Scientist: The target is a DUF7718 domain-containing protein, with this sequence: MKLTRHTYLLTLNDRKRHEHVTEQGAVKQFTVQYETFIEGNWCPVIRYDTAHGFPHMDRIRPDDTVEKIPLLTKDLGEALTFADQDIDENWARYKEAYLKRKRA

The starting design is a 69-residue minibinder: SEEERRQIMIEQIEKHLAKSQKKLEEVNGLINGGEFEKFSEERQKNLKKRRDNLIRLIRVYQREIRRKR

This is the structural model for those sequences.
Amino acid sequence: MKLTRHTYLLTLNDRKRHEHVTEQGAVKQFTVQYETFIEGNWCPVIRYDTAHGFPHMDRIRPDDTVEKIPLLTKDLGEALTFADQDIDENWARYKEAYLKRKRA
Amino acid sequence: SEEERRQIMIEQIEKHLAKSQKKLEEVNGLINGGEFEKFSEERQKNLKKRRDNLIRLIRVYQREIRRKR
Repeated sequence: MKLTRHTYLLTLNDRKRHEHVTEQGAVKQFTVQYETFIEGNWCPVIRYDTAHGFPHMDRIRPDDTVEKIPLLTKDLGEALTFADQDIDENWARYKEAYLKRKRA
Repeated sequence: SEEERRQIMIEQIEKHLAKSQKKLEEVNGLINGGEFEKFSEERQKNLKKRRDNLIRLIRVYQREIRRKR
């Protein structure tokens, strides 16, 4: 089993964290997470992972409650690619929604 | 130095901007192409939503570049 971890800066205050485990070239589990830096802390906003044996998306609220949304695909390679692309393209929208809830 | 770190961040954001602009061109090619009317209503809606999100993202990166210069 091989564990790979990367952190990618999107801006000074926004980052994507990437962690996956492979075995014989196949993705066995992953986490891809968007975080934003608020008041001294990197706060998770969106997390895609394979916890509990299936790929899903967590929308994380400022009070740390979570909305869980299963992904349509069960192929972990496809799920990982989708998760990466979704965060790359949509993190700013997810940030805006998160900040609106924080003000509420 | 702080100025060197700022320049490195600007270059990273410029790479993100260029990548997003290329993706937007691809999505616009699909929306404006002759096959768009043949896509399902769901795919048509998703392509337009993706386009709008990419336009928003490009504006975020452009603003970040101006602030950091």

How does it sit on the target?

Colleague: All structures and binding effects here are computed, not measured. The binder presents two helices. On helix 1, M9 rests against target L9 and T11 in a strand and L12 in the adjoining loop. Binder H16 hydrogen-bonds to the backbone of target L9 and lies against L10. Binder K23, along with R50 on helix 2, forms salt bridges with E89 in a target helix.

Further along helix 2, N53 hydrogen-bonds to target N90, and R56 pairs with target E96. Binder L54 and L57 lean on target E89, while L57, V60 and Y61 gather around target W91, with Y61 also hydrogen-bonding to it. Binder E64 and K68 reach target T11 and L12, respectively.

Scientist: What does R to M at position 50 do?

Colleague: It is predicted to weaken binding greatly. Neutral methionine cannot replace arginine's salt bridge with target E89, a likely reason, though the variant cannot be placed reliably on the target. The start remains the working design.

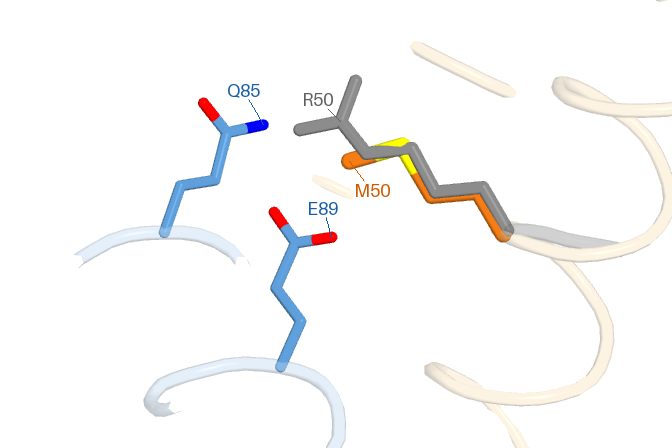
R to M at position 50, overlaid on the earlier pose near target Q85 and E89, with the old side chain gray, the new one orange and target residues blue. Each close-up shows one of several predicted models, with close polar atoms joined by dashes; the text counts only contacts that most of the models share.

Scientist: And L to P at position 57?

Colleague: The calculation disfavors it. Leucine fits against target E89 and W91, and the variant's placement is uncertain. Proline lacks a backbone amide hydrogen, so it may distort helix 2 as well as give up that packing.

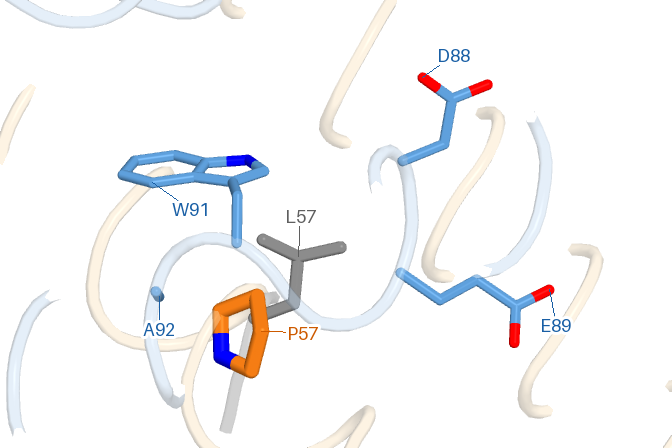
L to P at position 57, overlaid on the earlier pose near target E89 and W91.

Scientist: What about Q to Y at position 12 with H to Y at position 16?

Colleague: That variant is predicted to bind much worse. Binder Q12 only grazes target L9, whereas H16 bonds to its backbone. Bulky tyrosines might disrupt that fit, but no dependable pose shows how, and neither edit can be blamed alone.

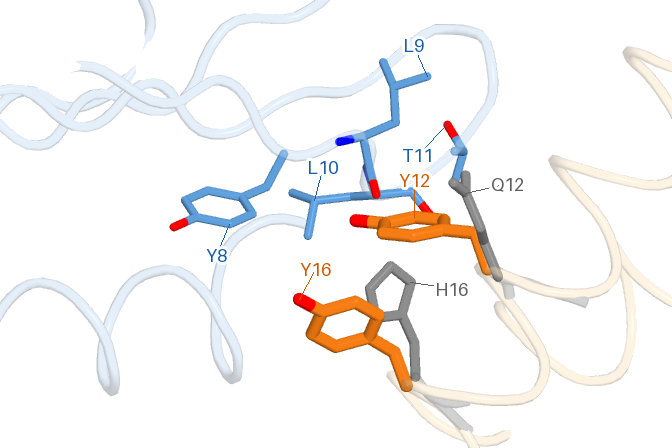
Q to Y at position 12 and H to Y at position 16, overlaid on the earlier pose near target L9 and L10.

Scientist: Suppose M to I at position 9 comes with Y to K at position 61?

Colleague: The pair is strongly disfavored by the calculation, and its docking is unresolved. Isoleucine has less reach than methionine toward target L9, T11 and L12, and lysine removes the ring lying against target W91. Either could matter.

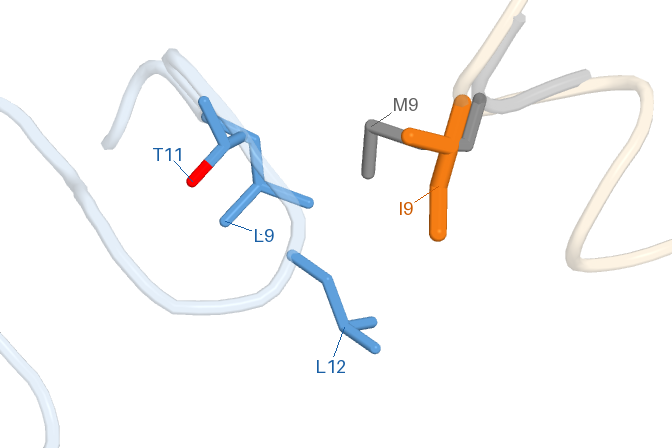
M to I at position 9, overlaid on the earlier pose near target L9, T11 and L12.

Scientist: How do R to K at position 56 and Y to S at position 61 fare?

Colleague: They are predicted to weaken binding sharply. Lysine keeps the charge that pairs with target E96, but serine is probably too small to cover target W91 as tyrosine does. Without a trustworthy pose or separate edits, that remains conjecture.

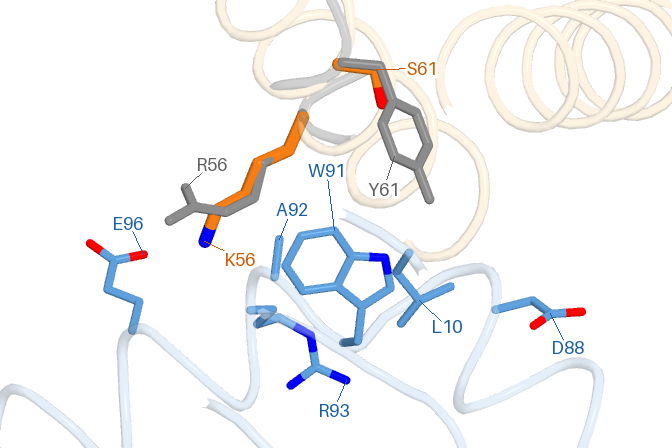
R to K at position 56 and Y to S at position 61, overlaid on the earlier pose near target W91 and E96.

Scientist: And H to W at position 16 with V to M at position 60?

Colleague: Much worse binding is predicted. Both side chains grow, one beside target L9 and L10, the other beside target W91. Crowding is plausible, but the modelled arrangement is too uncertain to confirm it.

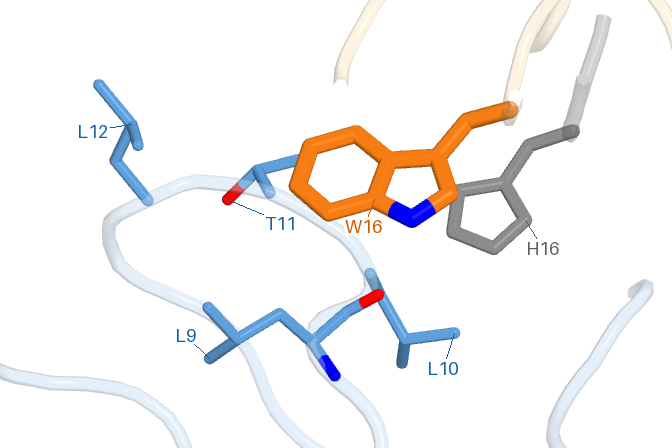
H to W at position 16, with target L9 through L12.

Scientist: What happens with R to F at position 56?

Colleague: It is predicted to strengthen binding greatly, and this variant becomes the working design. The salt bridge with target E96 gives way to packing against A92 and R93 on the target helix, and binder N53 gains a hydrogen bond to R93. Covering alanine's methyl group and arginine's hydrocarbon stem with a ring seems to be worth more here than the charge pair.

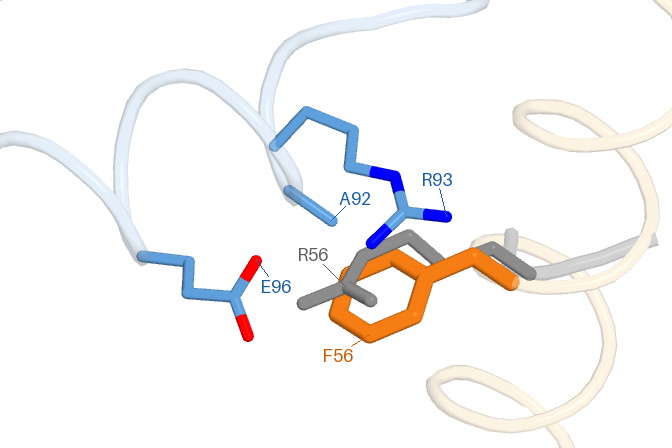
R to F at position 56, with target A92, R93 and E96.

Scientist: From there, what about I to L at position 13 and K to L at position 68?

Colleague: The calculation favors the pair, and both edits join the working design. On helix 1, I13 only brushes target L10, whereas L13 settles against target T11. At the end of helix 2, K68 by now scarcely reaches target L12, while L68 packs against it. Closer nonpolar contact may help at either site, but their shares cannot be separated.

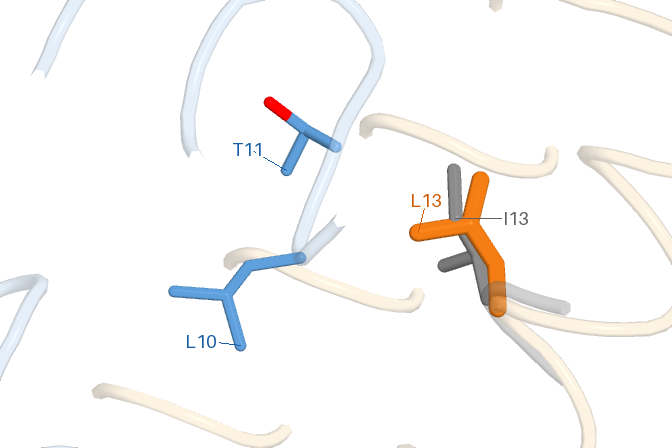
I to L at position 13, with target L10 and T11.

Scientist: How about L to H at position 13 with K to Q at position 23?

Colleague: This is predicted to bind far worse than the working design. H13 stays against target T11 and bonds to the L10 backbone, and binder K19 gains a salt bridge with target D88. However, binder H16 loses its backbone bond, and Q23 offers target E89 a hydrogen bond in place of a salt bridge and packing. The losses apparently outweigh the gains.

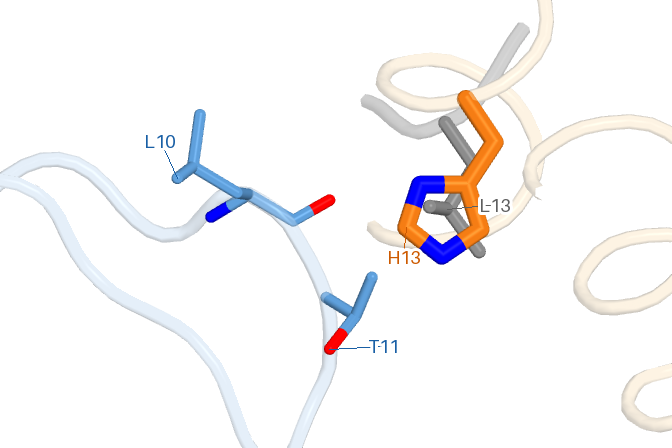
L to H at position 13, with target L10 and T11.

Scientist: And M to F at position 9 with F to E at position 56?

Colleague: Together they are predicted to weaken binding substantially. Binder F9 keeps target L9 and L12 but misses T11. E56 gives up the ring's packing on target A92 and R93 and hardly meets R93, despite their opposite charges. Both losses may contribute.

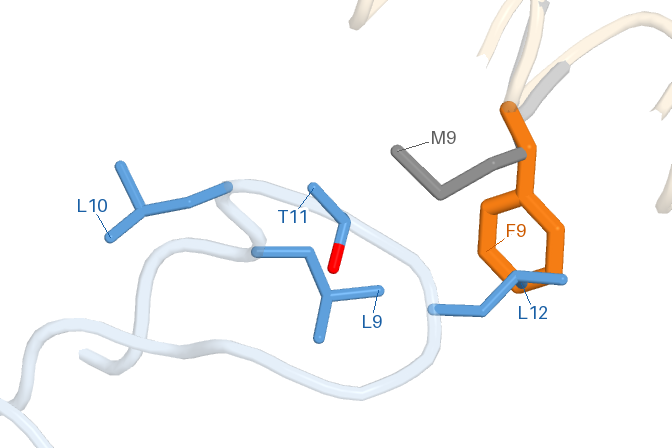
M to F at position 9, with target L9 through L12.

Scientist: What if the edits are M to I at position 9 and F to V at position 56?

Colleague: The calculation strongly disfavors them. Binder I9 retains only target L12, and V56 makes no lasting contact, suggesting that these shorter, branched side chains lack the reach. Binder K49 also comes close to target R93, where like charges may repel.

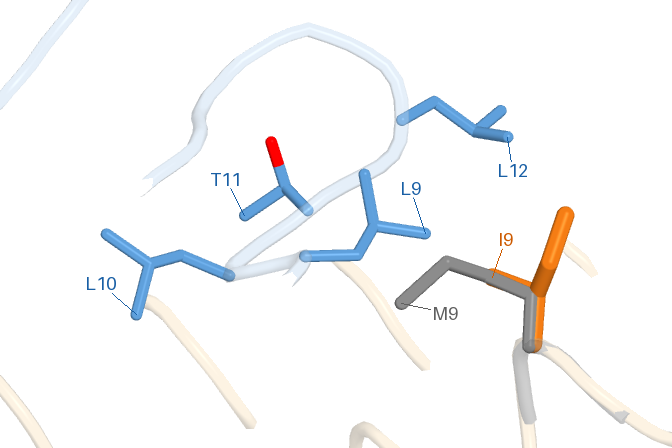
M to I at position 9, with target L9 through L12.

Scientist: What does H to F at position 16 do alone?

Colleague: It is predicted to weaken binding greatly. Phenylalanine's ring cannot hydrogen-bond to the target L9 backbone, and it finds no stable contact. The binder shifts, and its K23 and L54 lose their packing on target E89. Histidine's polar ring may therefore help position the whole binder.

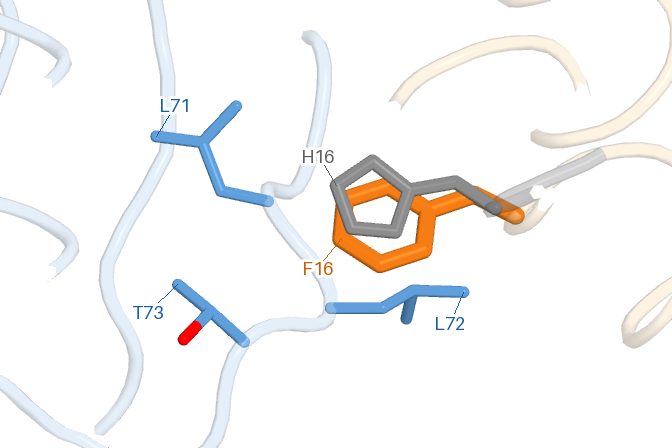
H to F at position 16, with the old binder overlaid on the new pose near target L71, L72 and T73.

Scientist: And Q to F at position 12?

Colleague: The variant is predicted to bind much worse. The ring lies against target L9, which glutamine only skims, but binder M9 loses its hold on target L9 and T11. The new contact seems to displace more useful ones from a neighboring helical turn.

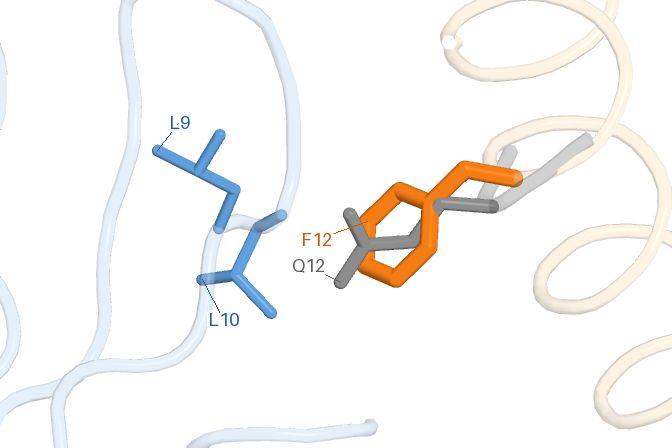
Q to F at position 12, with target L9 and L10.

Scientist: What about H to Y at position 16 with V to L at position 60?

Colleague: That combination is heavily disfavored by the calculation. Y16 still touches target L10, and L60 still meets target W91, but the bond to the L9 backbone disappears. Binder L13, K23 and F56 also lose packing on target T11, E89 and R93, respectively, suggesting a general loosening.

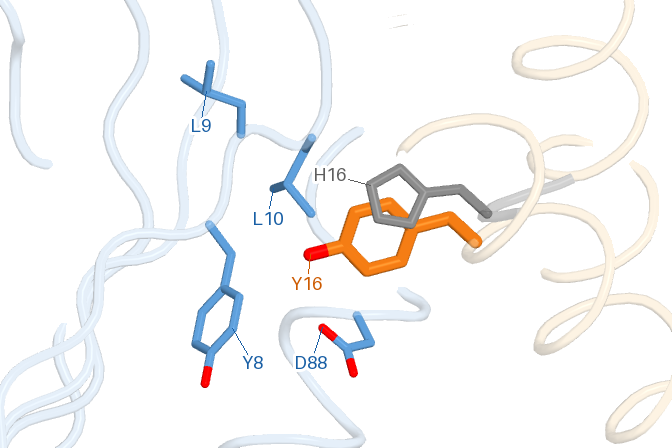
H to Y at position 16, with target Y8, L9, L10 and D88.

Scientist: How does L to F at position 13 do with N to Q at position 53?

Colleague: Far weaker binding is predicted, with no reliable placement. Phenylalanine might crowd target T11, and the longer glutamine might misalign the hydrogen bonds to target N90 and R93, but the cause is unresolved.

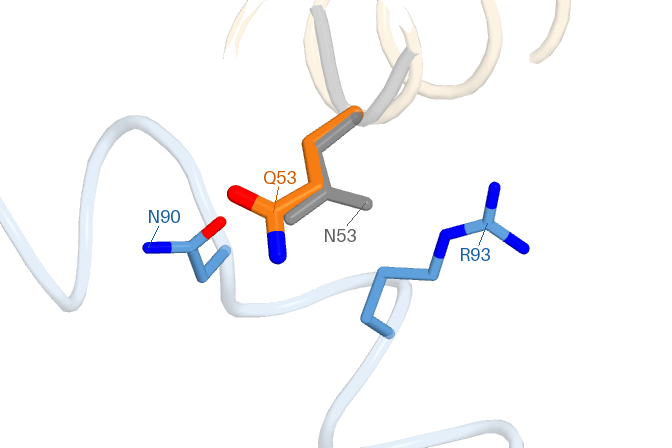
N to Q at position 53, overlaid on the earlier pose near target N90 and R93.

Scientist: And R to N at position 50?

Colleague: The calculation strongly disfavors it and leaves the pose in doubt. Asparagine is polar but short and uncharged. Since methionine also fares poorly, target E89 probably needs a positive partner with enough reach here.

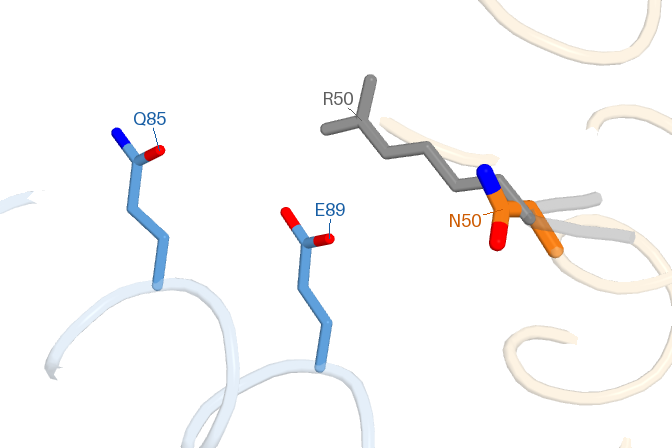
R to N at position 50, with target Q85 and E89.

Scientist: What about V to M at position 60 by itself?

Colleague: It is predicted to bind worse. Methionine keeps valine's contact with target W91 and adds target T11, so the contacts do not explain the result.

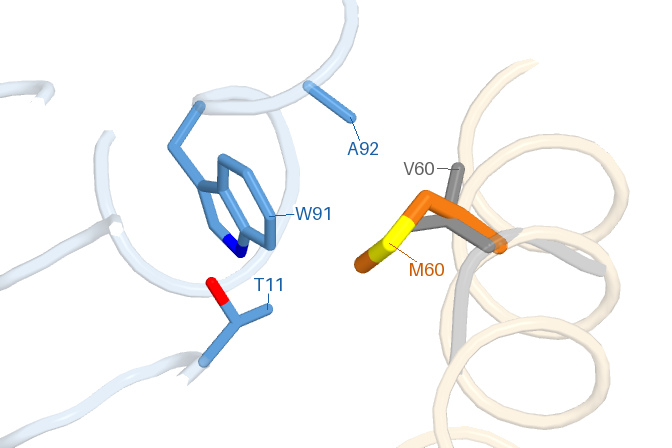
V to M at position 60, with target T11, W91 and A92.

Scientist: And M to F at position 9 with R to M at position 50?

Colleague: They are predicted to weaken binding severely, and no clear pose emerges. The edit at 50 removes the salt bridge with target E89 and is strongly disfavored alone in the starting design. Whether replacing M9 beside the target strand adds harm is unclear.

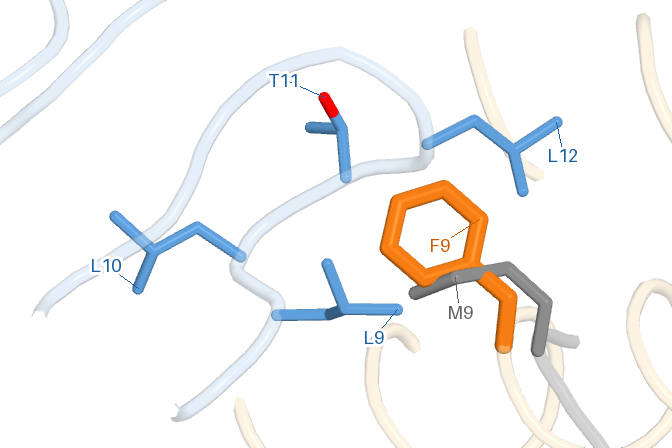
M to F at position 9, overlaid on the earlier pose near target L9 through L12.

Scientist: Which design ranks best overall?

Colleague: The working design carrying R to F at position 56, I to L at position 13 and K to L at position 68. It is predicted to bind far better than the start, with a confidently modelled interface. Its sequence is: SEEERRQIMIEQLEKHLAKSQKKLEEVNGLINGGEFEKFSEERQKNLKKRRDNLIFLIRVYQREIRRLR

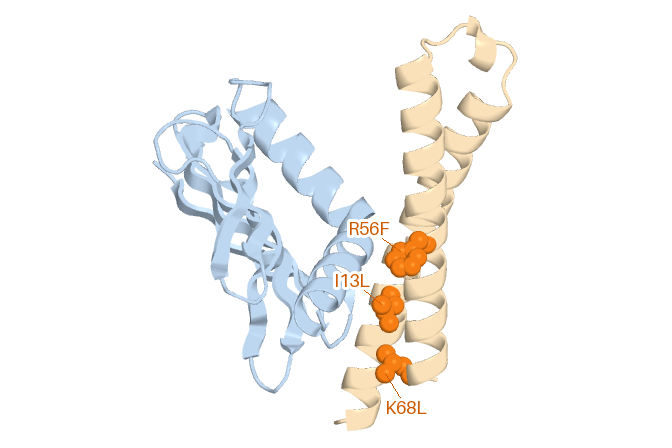
The whole final complex, with the target pale blue, the binder pale orange and side chains that differ from the start as orange spheres.

Scientist: So what does this target want from a binder?

Colleague: The predictions favor fitted nonpolar packing around specific polar anchors. Along the target strand and loop, that means flexible methionine at binder position 9, histidine at 16 for the backbone hydrogen bond, and leucines at 13 and 68, which are supported only as a pair.

Against the target helix, they favor arginine at 50 for E89, phenylalanine at 56 over A92 and R93, and leucine at 57 and compact valine at 60 beside W91. Binder K23, N53 and Y61 also look worth keeping for their salt bridge or hydrogen bonds, though each changes only alongside another edit.

They disfavor neutralizing position 50, putting proline at 57, and adding bulk at 12, 16 or 60. An added contact is not enough by itself, especially when existing ones are lost.